Side-chain requirements of a minibinder against an actinomycete 3-hydroxyacyl-ACP dehydratase

The target was a 3-hydroxyacyl-ACP dehydratase from Actinomycetes, possibly a single domain of it: MSETSAGAAELKRRLPHRHPMLLLDRVVQVEPGARLTARKAVTCNEPWYERLADDAAERDHDYPAVLLVESCCQAAGLLATWDAPVPDARGGRVMLFGGISGVRFTGRVRPGDVVEHQVRLTRSFADTVIFEGRSTVGDETVMEIEQLVIAFRPGSGLATATPATADRA

The starting design was a 66-residue minibinder: MYVILGKNFLIIVFDEKAEDGTPIYFGKAIFEKDGEIKILSSLKKPKSEEDMAKALLKELLKEIKQ

This is the structural model for those sequences.
Amino acid sequence: MSETSAGAAELKRRLPHRHPMLLLDRVVQVEPGARLTARKAVTCNEPWYERLADDAAERDHDYPAVLLVESCCQAAGLLATWDAPVPDARGGRVMLFGGISGVRFTGRVRPGDVVEHQVRLTRSFADTVIFEGRSTVGDETVMEIEQLVIAFRPGSGLATATPATADRA
Amino acid sequence: MYVILGKNFLIIVFDEKAEDGTPIYFGKAIFEKDGEIKILSSLKKPKSEEDMAKALLKELLKEIKQ
């Protein structure tokens, strides 16, 4: 019994993101290798709202679409690495986002909403994992992602970037 | 970590270290172009997180302004 499979401390052990870019609050369900659900509470204290005029209307408080996507990408990253050692600054494999397609926004997210991201692994081959995602507020779908591609690459392949170093002389 | 957030784009850059301790940088850009969301990511050895972010921003601004 647990309403939370990972809280803030565990998220920071698993993700390198920090304020203001740690865009998940907890993992509430995980089926390793298959799917994961994570939550992000959106509040009036989001740094992105600092630039709103004091008289901004309610409709101007939509959570930025690109941040909603990034939040979901973080959930996919958690699923992709749930059973693997958490990469550190000296770690072996690095995670790159290879692409995204079929992103649809079907609802708004505003302060007071709790977003749930449901990510599901759809394909795995070689060093590449492919996901689909759906994000909800309550019973309302607010975003769908048809395909998100994560590629893993050896960190050591970049430790010897000698041509770039030589060219920068 | 270095972040640039604009109206329709996000750039995040992390510093990491290779196995031999050499600094490397991961950059990701999420942006909207022609109603579609796109992602660019990169792994390079520029001089700094800021230089990586500036390079990604230049590329992204070219894409958006088309």

The target site was largely hydrophobic, comprising a loop bearing Pro16, His17 and Met21, helical residues Trp48, Val66, Leu67, Val69 and the acidic Glu70, and strand residues from Val94 to Phe105. The binder covered it with four strands. All structures and outcomes below are computational predictions, untested by experiment. Each step mutated the incumbent, the best design so far, and its mutations were kept only if they improved on it.

In the first step, Phe9, Ile30, Lys38 and Leu43 were all mutated to Tyr, which was predicted to be highly detrimental to binding. On the third strand, Tyr30 retained the packing of isoleucine against target Val66, Val69 and Glu70 and added a hydrogen bond to Glu70. The binder shifted, however, suggesting that the larger rings fitted poorly.

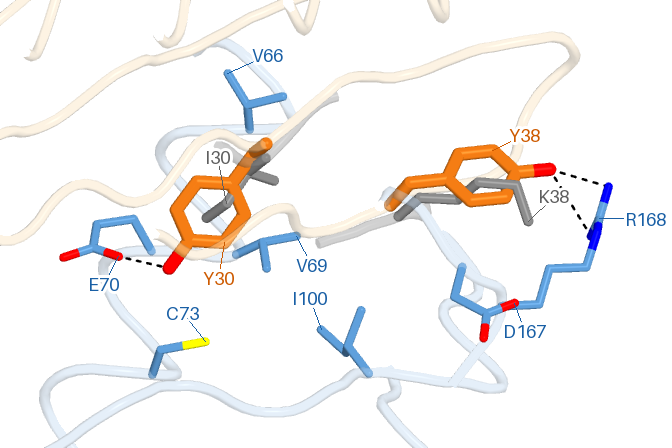
Ile30 to Tyr and Lys38 to Tyr (old side chains gray, new orange) with target residues in blue, including Val66, Glu70 and Ile100. Dashes in these pictures mark polar contacts in a single prediction; some don't hold up in repeat predictions, and the text doesn't count them.

The variant combining Glu16 to Phe, Lys38 to Tyr, Glu49 to Lys and Ala55 to Glu showed essentially unchanged predicted binding. Binder loop residue 16 extended its reach from target Ala89 to Val94, and Tyr38 hydrogen-bonded to target Arg168, without net benefit. Neither helix position, 49 or 55, engaged the target.

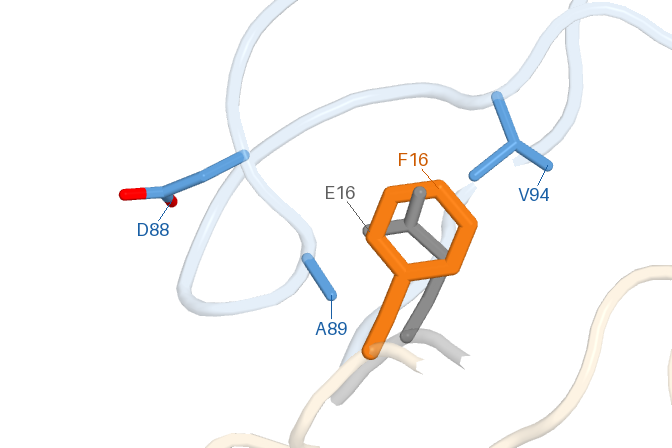
Glu16 to Phe beside target Asp88, Ala89 and Val94.

Adding Asp20 to Val and Leu43 to Tyr was expected to make binding much weaker. The variant could not be placed reliably, leaving no contacts to interpret. Leu43, on the fourth strand, had rested against target Leu96 and Leu158; tyrosine there had now accompanied two large losses, though never alone.

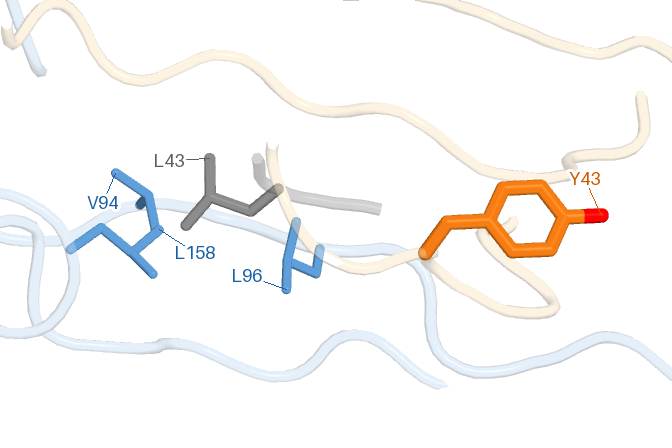
Leu43 to Tyr, overlaid on the earlier pose, with target Val94, Leu96 and Leu158.

When Ile12 to His, Phe14 to Trp and Phe31 to Glu were modeled, the complex was about as stable as before. On the second strand, His12 kept target Met21 and traded Glu70 for His17, while Trp14 covered target Pro16 and His17 as phenylalanine had. Although the binder moved, either aromatic ring seemed acceptable there.

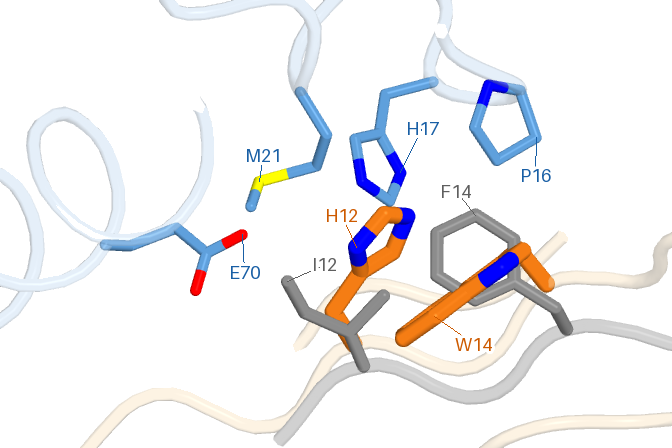
Ile12 to His and Phe14 to Trp with target Pro16, His17, Met21 and Glu70.

Against the incumbent, the computed binding of Leu5 to Gln with Ile12 to His was judged worse. Gln5, on the first strand, still lay against target Trp48 and Leu67, while His12 retained only target Met21. Since His12 had been tolerated in other company, the likelier cost was a polar amide on a hydrophobic patch.

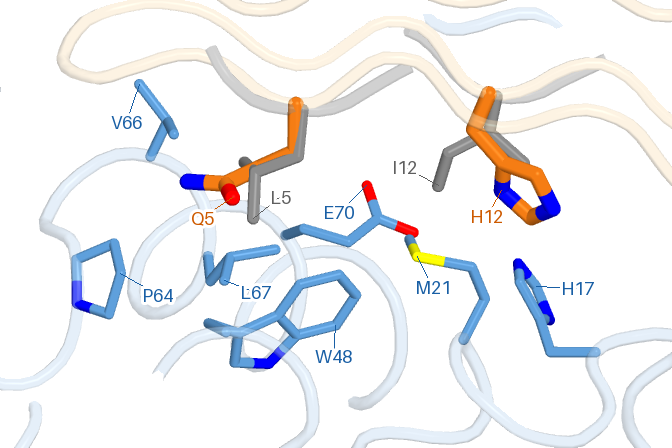
Leu5 to Gln and Ile12 to His with target Met21, Trp48 and Leu67.

For Lys17 to Pro, Ala29 to Leu and Ser42 to Lys, predicted binding was up, and all three were carried forward. Pro17 settled against target Arg90, which the lysine had only grazed; Leu29 stayed off the target and Lys42 remained peripheral. Proline may have stiffened the loop, but the contacts did not establish a cause.

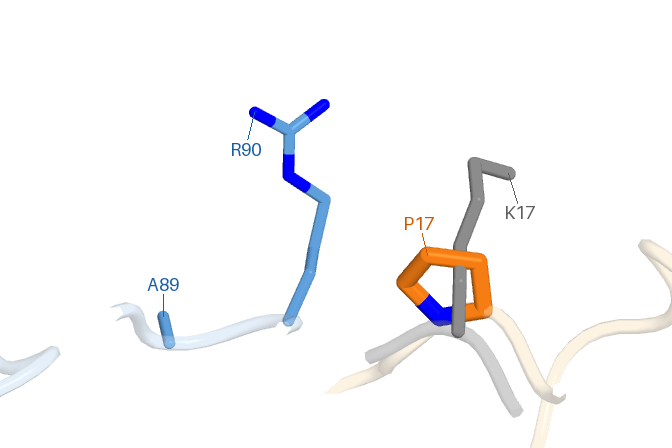
Lys17 to Pro beside target Ala89 and Arg90.

As far as modeled binding went, Ile24 to Tyr with Phe26 to Leu was neutral. Binder residue 24 still only brushed target Gly155, and residue 26 moved from target Val94 to Leu96 as the binder shifted. This part of the third strand apparently did not need the phenylalanine ring.

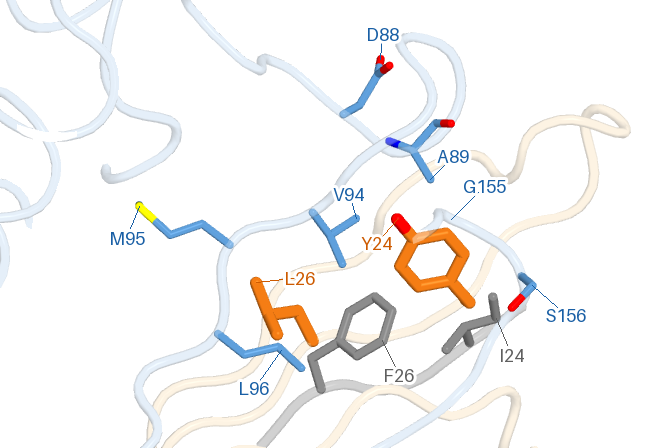
Ile24 to Tyr and Phe26 to Leu with target Val94, Leu96 and Gly155.

The variant carrying Ala18 to Arg, Ile37 to Leu and Ser41 to Gly showed poorer predicted binding. Arg18 merely skimmed the surface, and Leu37 met target Val69, Val103 and Phe105 as isoleucine had. Gly41 made a main-chain hydrogen bond with target Phe97 but lacked the hydroxyl of serine and its packing against target Leu96 and Phe97. Flexible glycine, or the loss of β-branching at position 37, may also have loosened the fourth strand.

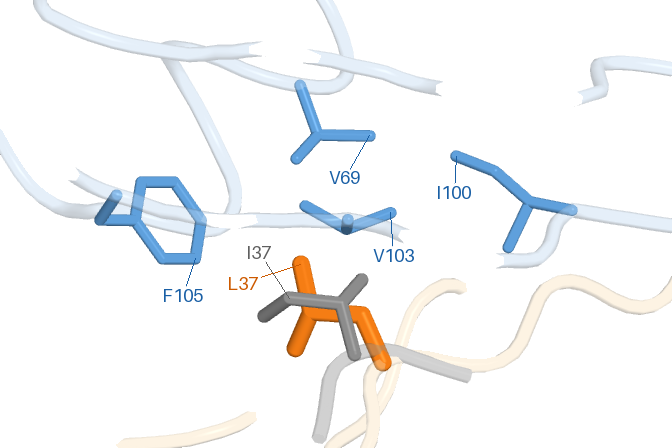
Ile37 to Leu among target Val69, Ile100, Val103 and Phe105.

Introducing Leu10 to Val and Pro46 to Gln was expected to tighten binding, and this variant became the incumbent. Val10 kept target Val66 and Leu67 but gave up Met21 and Glu70, while loop residue 46 stayed clear of the target. Elsewhere, Phe26 gained target Leu96 and Leu43 lost target Leu158. The smaller, strand-favoring valine perhaps let the sheet seat better, although its effect was not isolated.

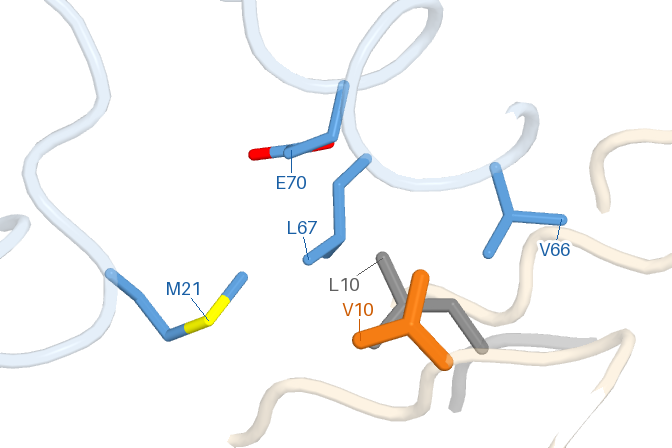
Leu10 to Val with target Met21, Val66, Leu67 and Glu70.

When Ile37 to Phe, Ser41 to Thr, Leu43 to Thr and Lys44 to Val were modeled, the complex was destabilized. Phe37 additionally reached target Ala65, but the binder shifted, residue 41 lost its hydrogen bond to target Phe97, and residue 43 left target Val94. The bulkier ring may have displaced the fourth strand.

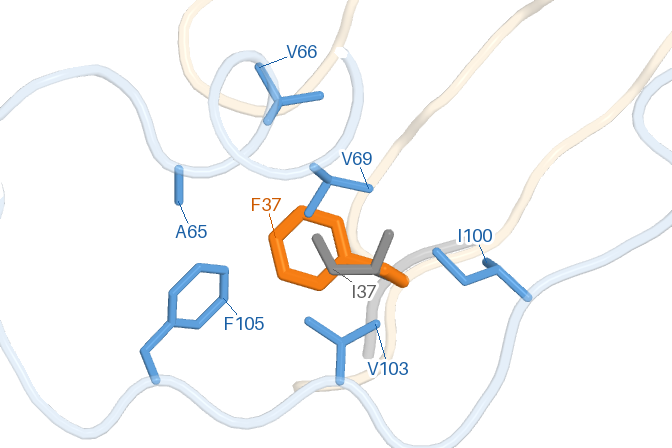
Ile37 to Phe among target Ala65, Val69, Val103 and Phe105.

Compared with the incumbent, Val10 to Trp, Phe14 to Asn, Phe31 to Leu and Ser41 to Leu gave far worse computed binding. No dependable arrangement of the complex emerged. Plausible liabilities were crowding at target Val66 and Leu67, removal of the ring over target Pro16 and His17, and loss of the serine hydroxyl.

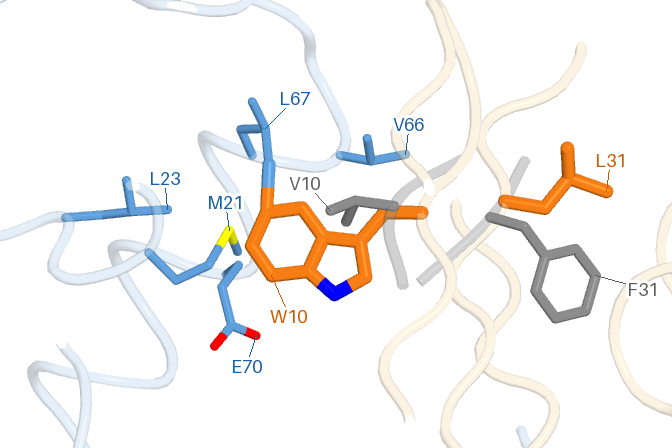
Val10 to Trp and Phe31 to Leu with target Met21, Val66 and Leu67.

For Phe14 to Trp, Glu16 to Phe, Ala18 to Gly and Ile30 to Lys, predicted binding was sharply down, and the binder's position was again uncertain. Because Trp14 and Phe16 had each appeared in neutral variants, suspicion fell on the flexible Gly18 and on Lys30, which put a charge where isoleucine had met target Val66 and Val69.

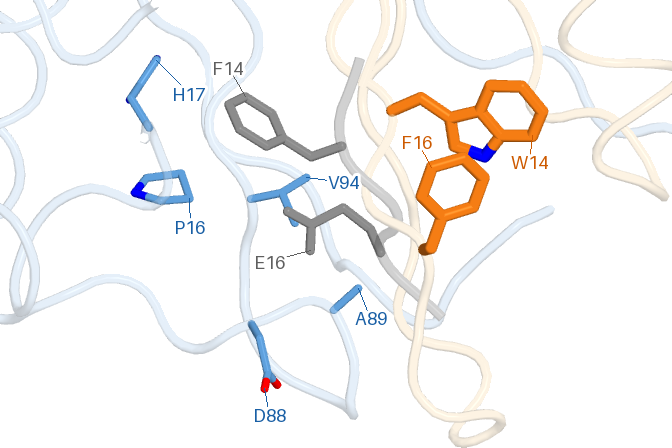
Glu16 to Phe and Phe14 to Trp, overlaid on the earlier pose, with target Pro16, His17 and Ala89.

In terms of predicted binding, Glu19 to Asp, Lys28 to Tyr, Ile30 to Lys and Ile39 to Val were together strongly detrimental. Tyr28 replaced a salt bridge to target Glu70 with hydrogen bonds to target His17 and Glu70. Lys30 took over the bridge, but both it and Val10 lost target Val66, and the shorter Val39 lost target Phe97. The polar gains apparently could not repay the hydrophobic losses.

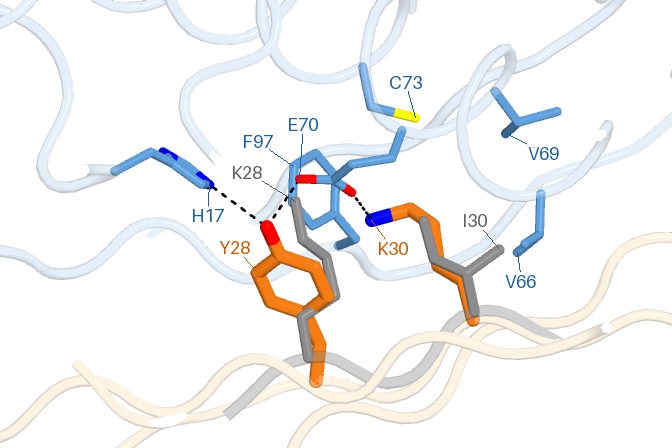
Ile30 to Lys and Lys28 to Tyr with target His17, Val66, Glu70 and Phe97.

The variant with Ile24 to Tyr, Lys28 to Asn and Lys65 to Asn showed about the same modeled binding. Binder residue 24 moved from target Leu158 to Ser156, and helix residue 65 remained outside the interface. Asn28 stayed against target Phe97 without the salt bridge to Glu70, which therefore seemed dispensable.

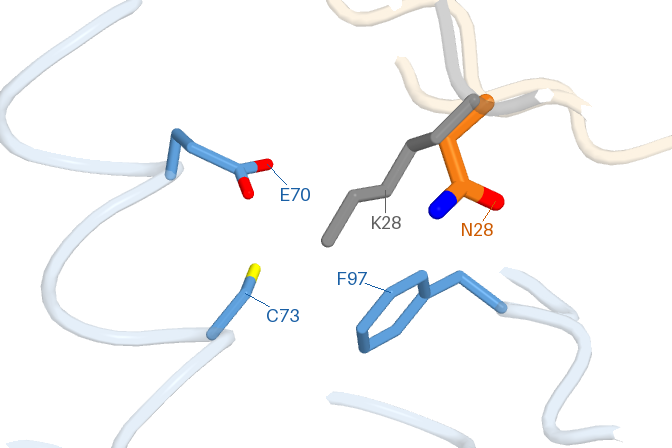
Lys28 to Asn beside target Glu70, Cys73 and Phe97.

Adding Met1 to Ile, Ile12 to Trp, Ala18 to Gly and Lys44 to Val was expected to weaken binding greatly. The binder's first residue exchanged target Met21 for Arg18. Trp12 spread from target Met21 onto His17 and Glu70, while Phe14 lost target His17, suggesting that the indole crowded out its neighbor.

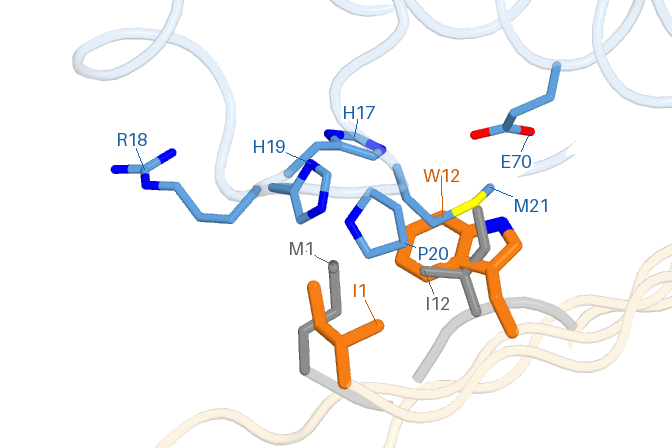
Met1 to Ile and Ile12 to Trp with target His17, Arg18, Met21 and Glu70.

When Glu16 to Tyr, Pro17 to Lys, Thr22 to Glu and Ser41 to Lys were modeled, the complex was severely destabilized. Hydrogen bonds to the target backbone at Ala89 and Phe97 disappeared, with Tyr16 now against target Val94 and Lys41 against target Gly98. The binder shifted and Ile30 lost target Val69, perhaps because lysine was too long for the space serine had occupied.

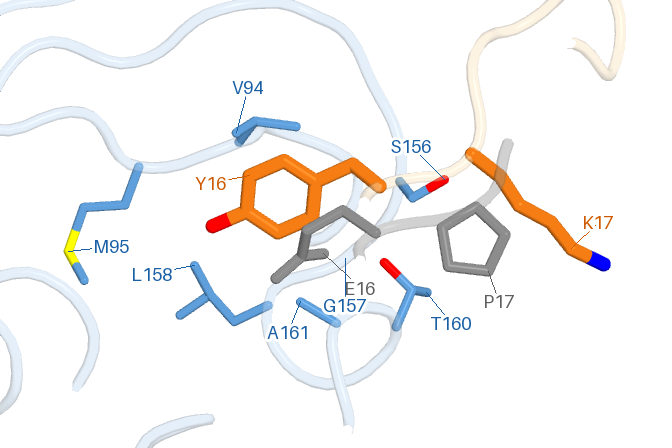
Glu16 to Tyr and Pro17 to Lys with target Val94, Met95 and Ser156.

Against the incumbent, the computed binding of Ile24 to Tyr, Phe26 to Leu, Lys28 to Asn and Leu40 to Ile was judged better, and all four were kept. Tyr24 exchanged target Leu158 for Ser156, Leu26 exchanged target Leu96 for Val94, and Asn28 held target Phe97 without the salt bridge. Ser41 gained packing against target Leu96. The first three mutations had appeared in neutral variants, so the benefit may have come from combining them or from strand-favoring Ile40, which made no lasting target contact.

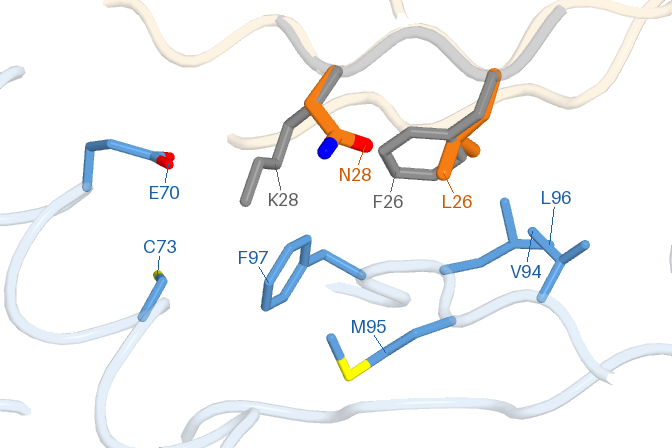
Phe26 to Leu and Lys28 to Asn with target Glu70, Val94, Leu96 and Phe97.

The best design thus carried Leu10 to Val, Lys17 to Pro, Ile24 to Tyr, Phe26 to Leu, Lys28 to Asn, Ala29 to Leu, Leu40 to Ile, Ser42 to Lys and Pro46 to Gln. Its interface was modeled with confidence, and its predicted binding was far better than that of the start. Its sequence was: MYVILGKNFVIIVFDEPAEDGTPYYLGNLIFEKDGEIKIISKLKKQKSEEDMAKALLKELLKEIKQ

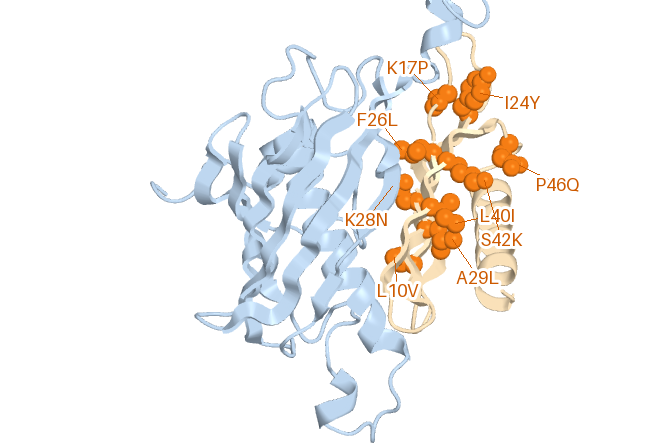
The final complex, with the target pale blue, the binder pale orange and side chains that differ from the start as orange spheres.

Overall, the predictions favored a sheet of compact hydrophobic side chains: Leu5 against target Trp48 and Leu67, Val10 and Ile30 over the target helix around Val66, Ile37 among target Val69, Val103 and Phe105, and Ile39 against target Phe97 and Ile100. They also favored a medium-sized residue 12 over target Met21, an aromatic residue 14 over target Pro16 and His17, and a small Ser41 hydrogen-bonded to the target backbone at Phe97. Every variant that replaced Ile30 or Ser41 fared worse, though always with other mutations present. With the same caveat, the predictions argued against a polar residue at binder position 5, tryptophan at 10 or 12, glycine at 18 and tyrosine at 43, and against sacrificing hydrophobic fit for polar bonds to target Glu70.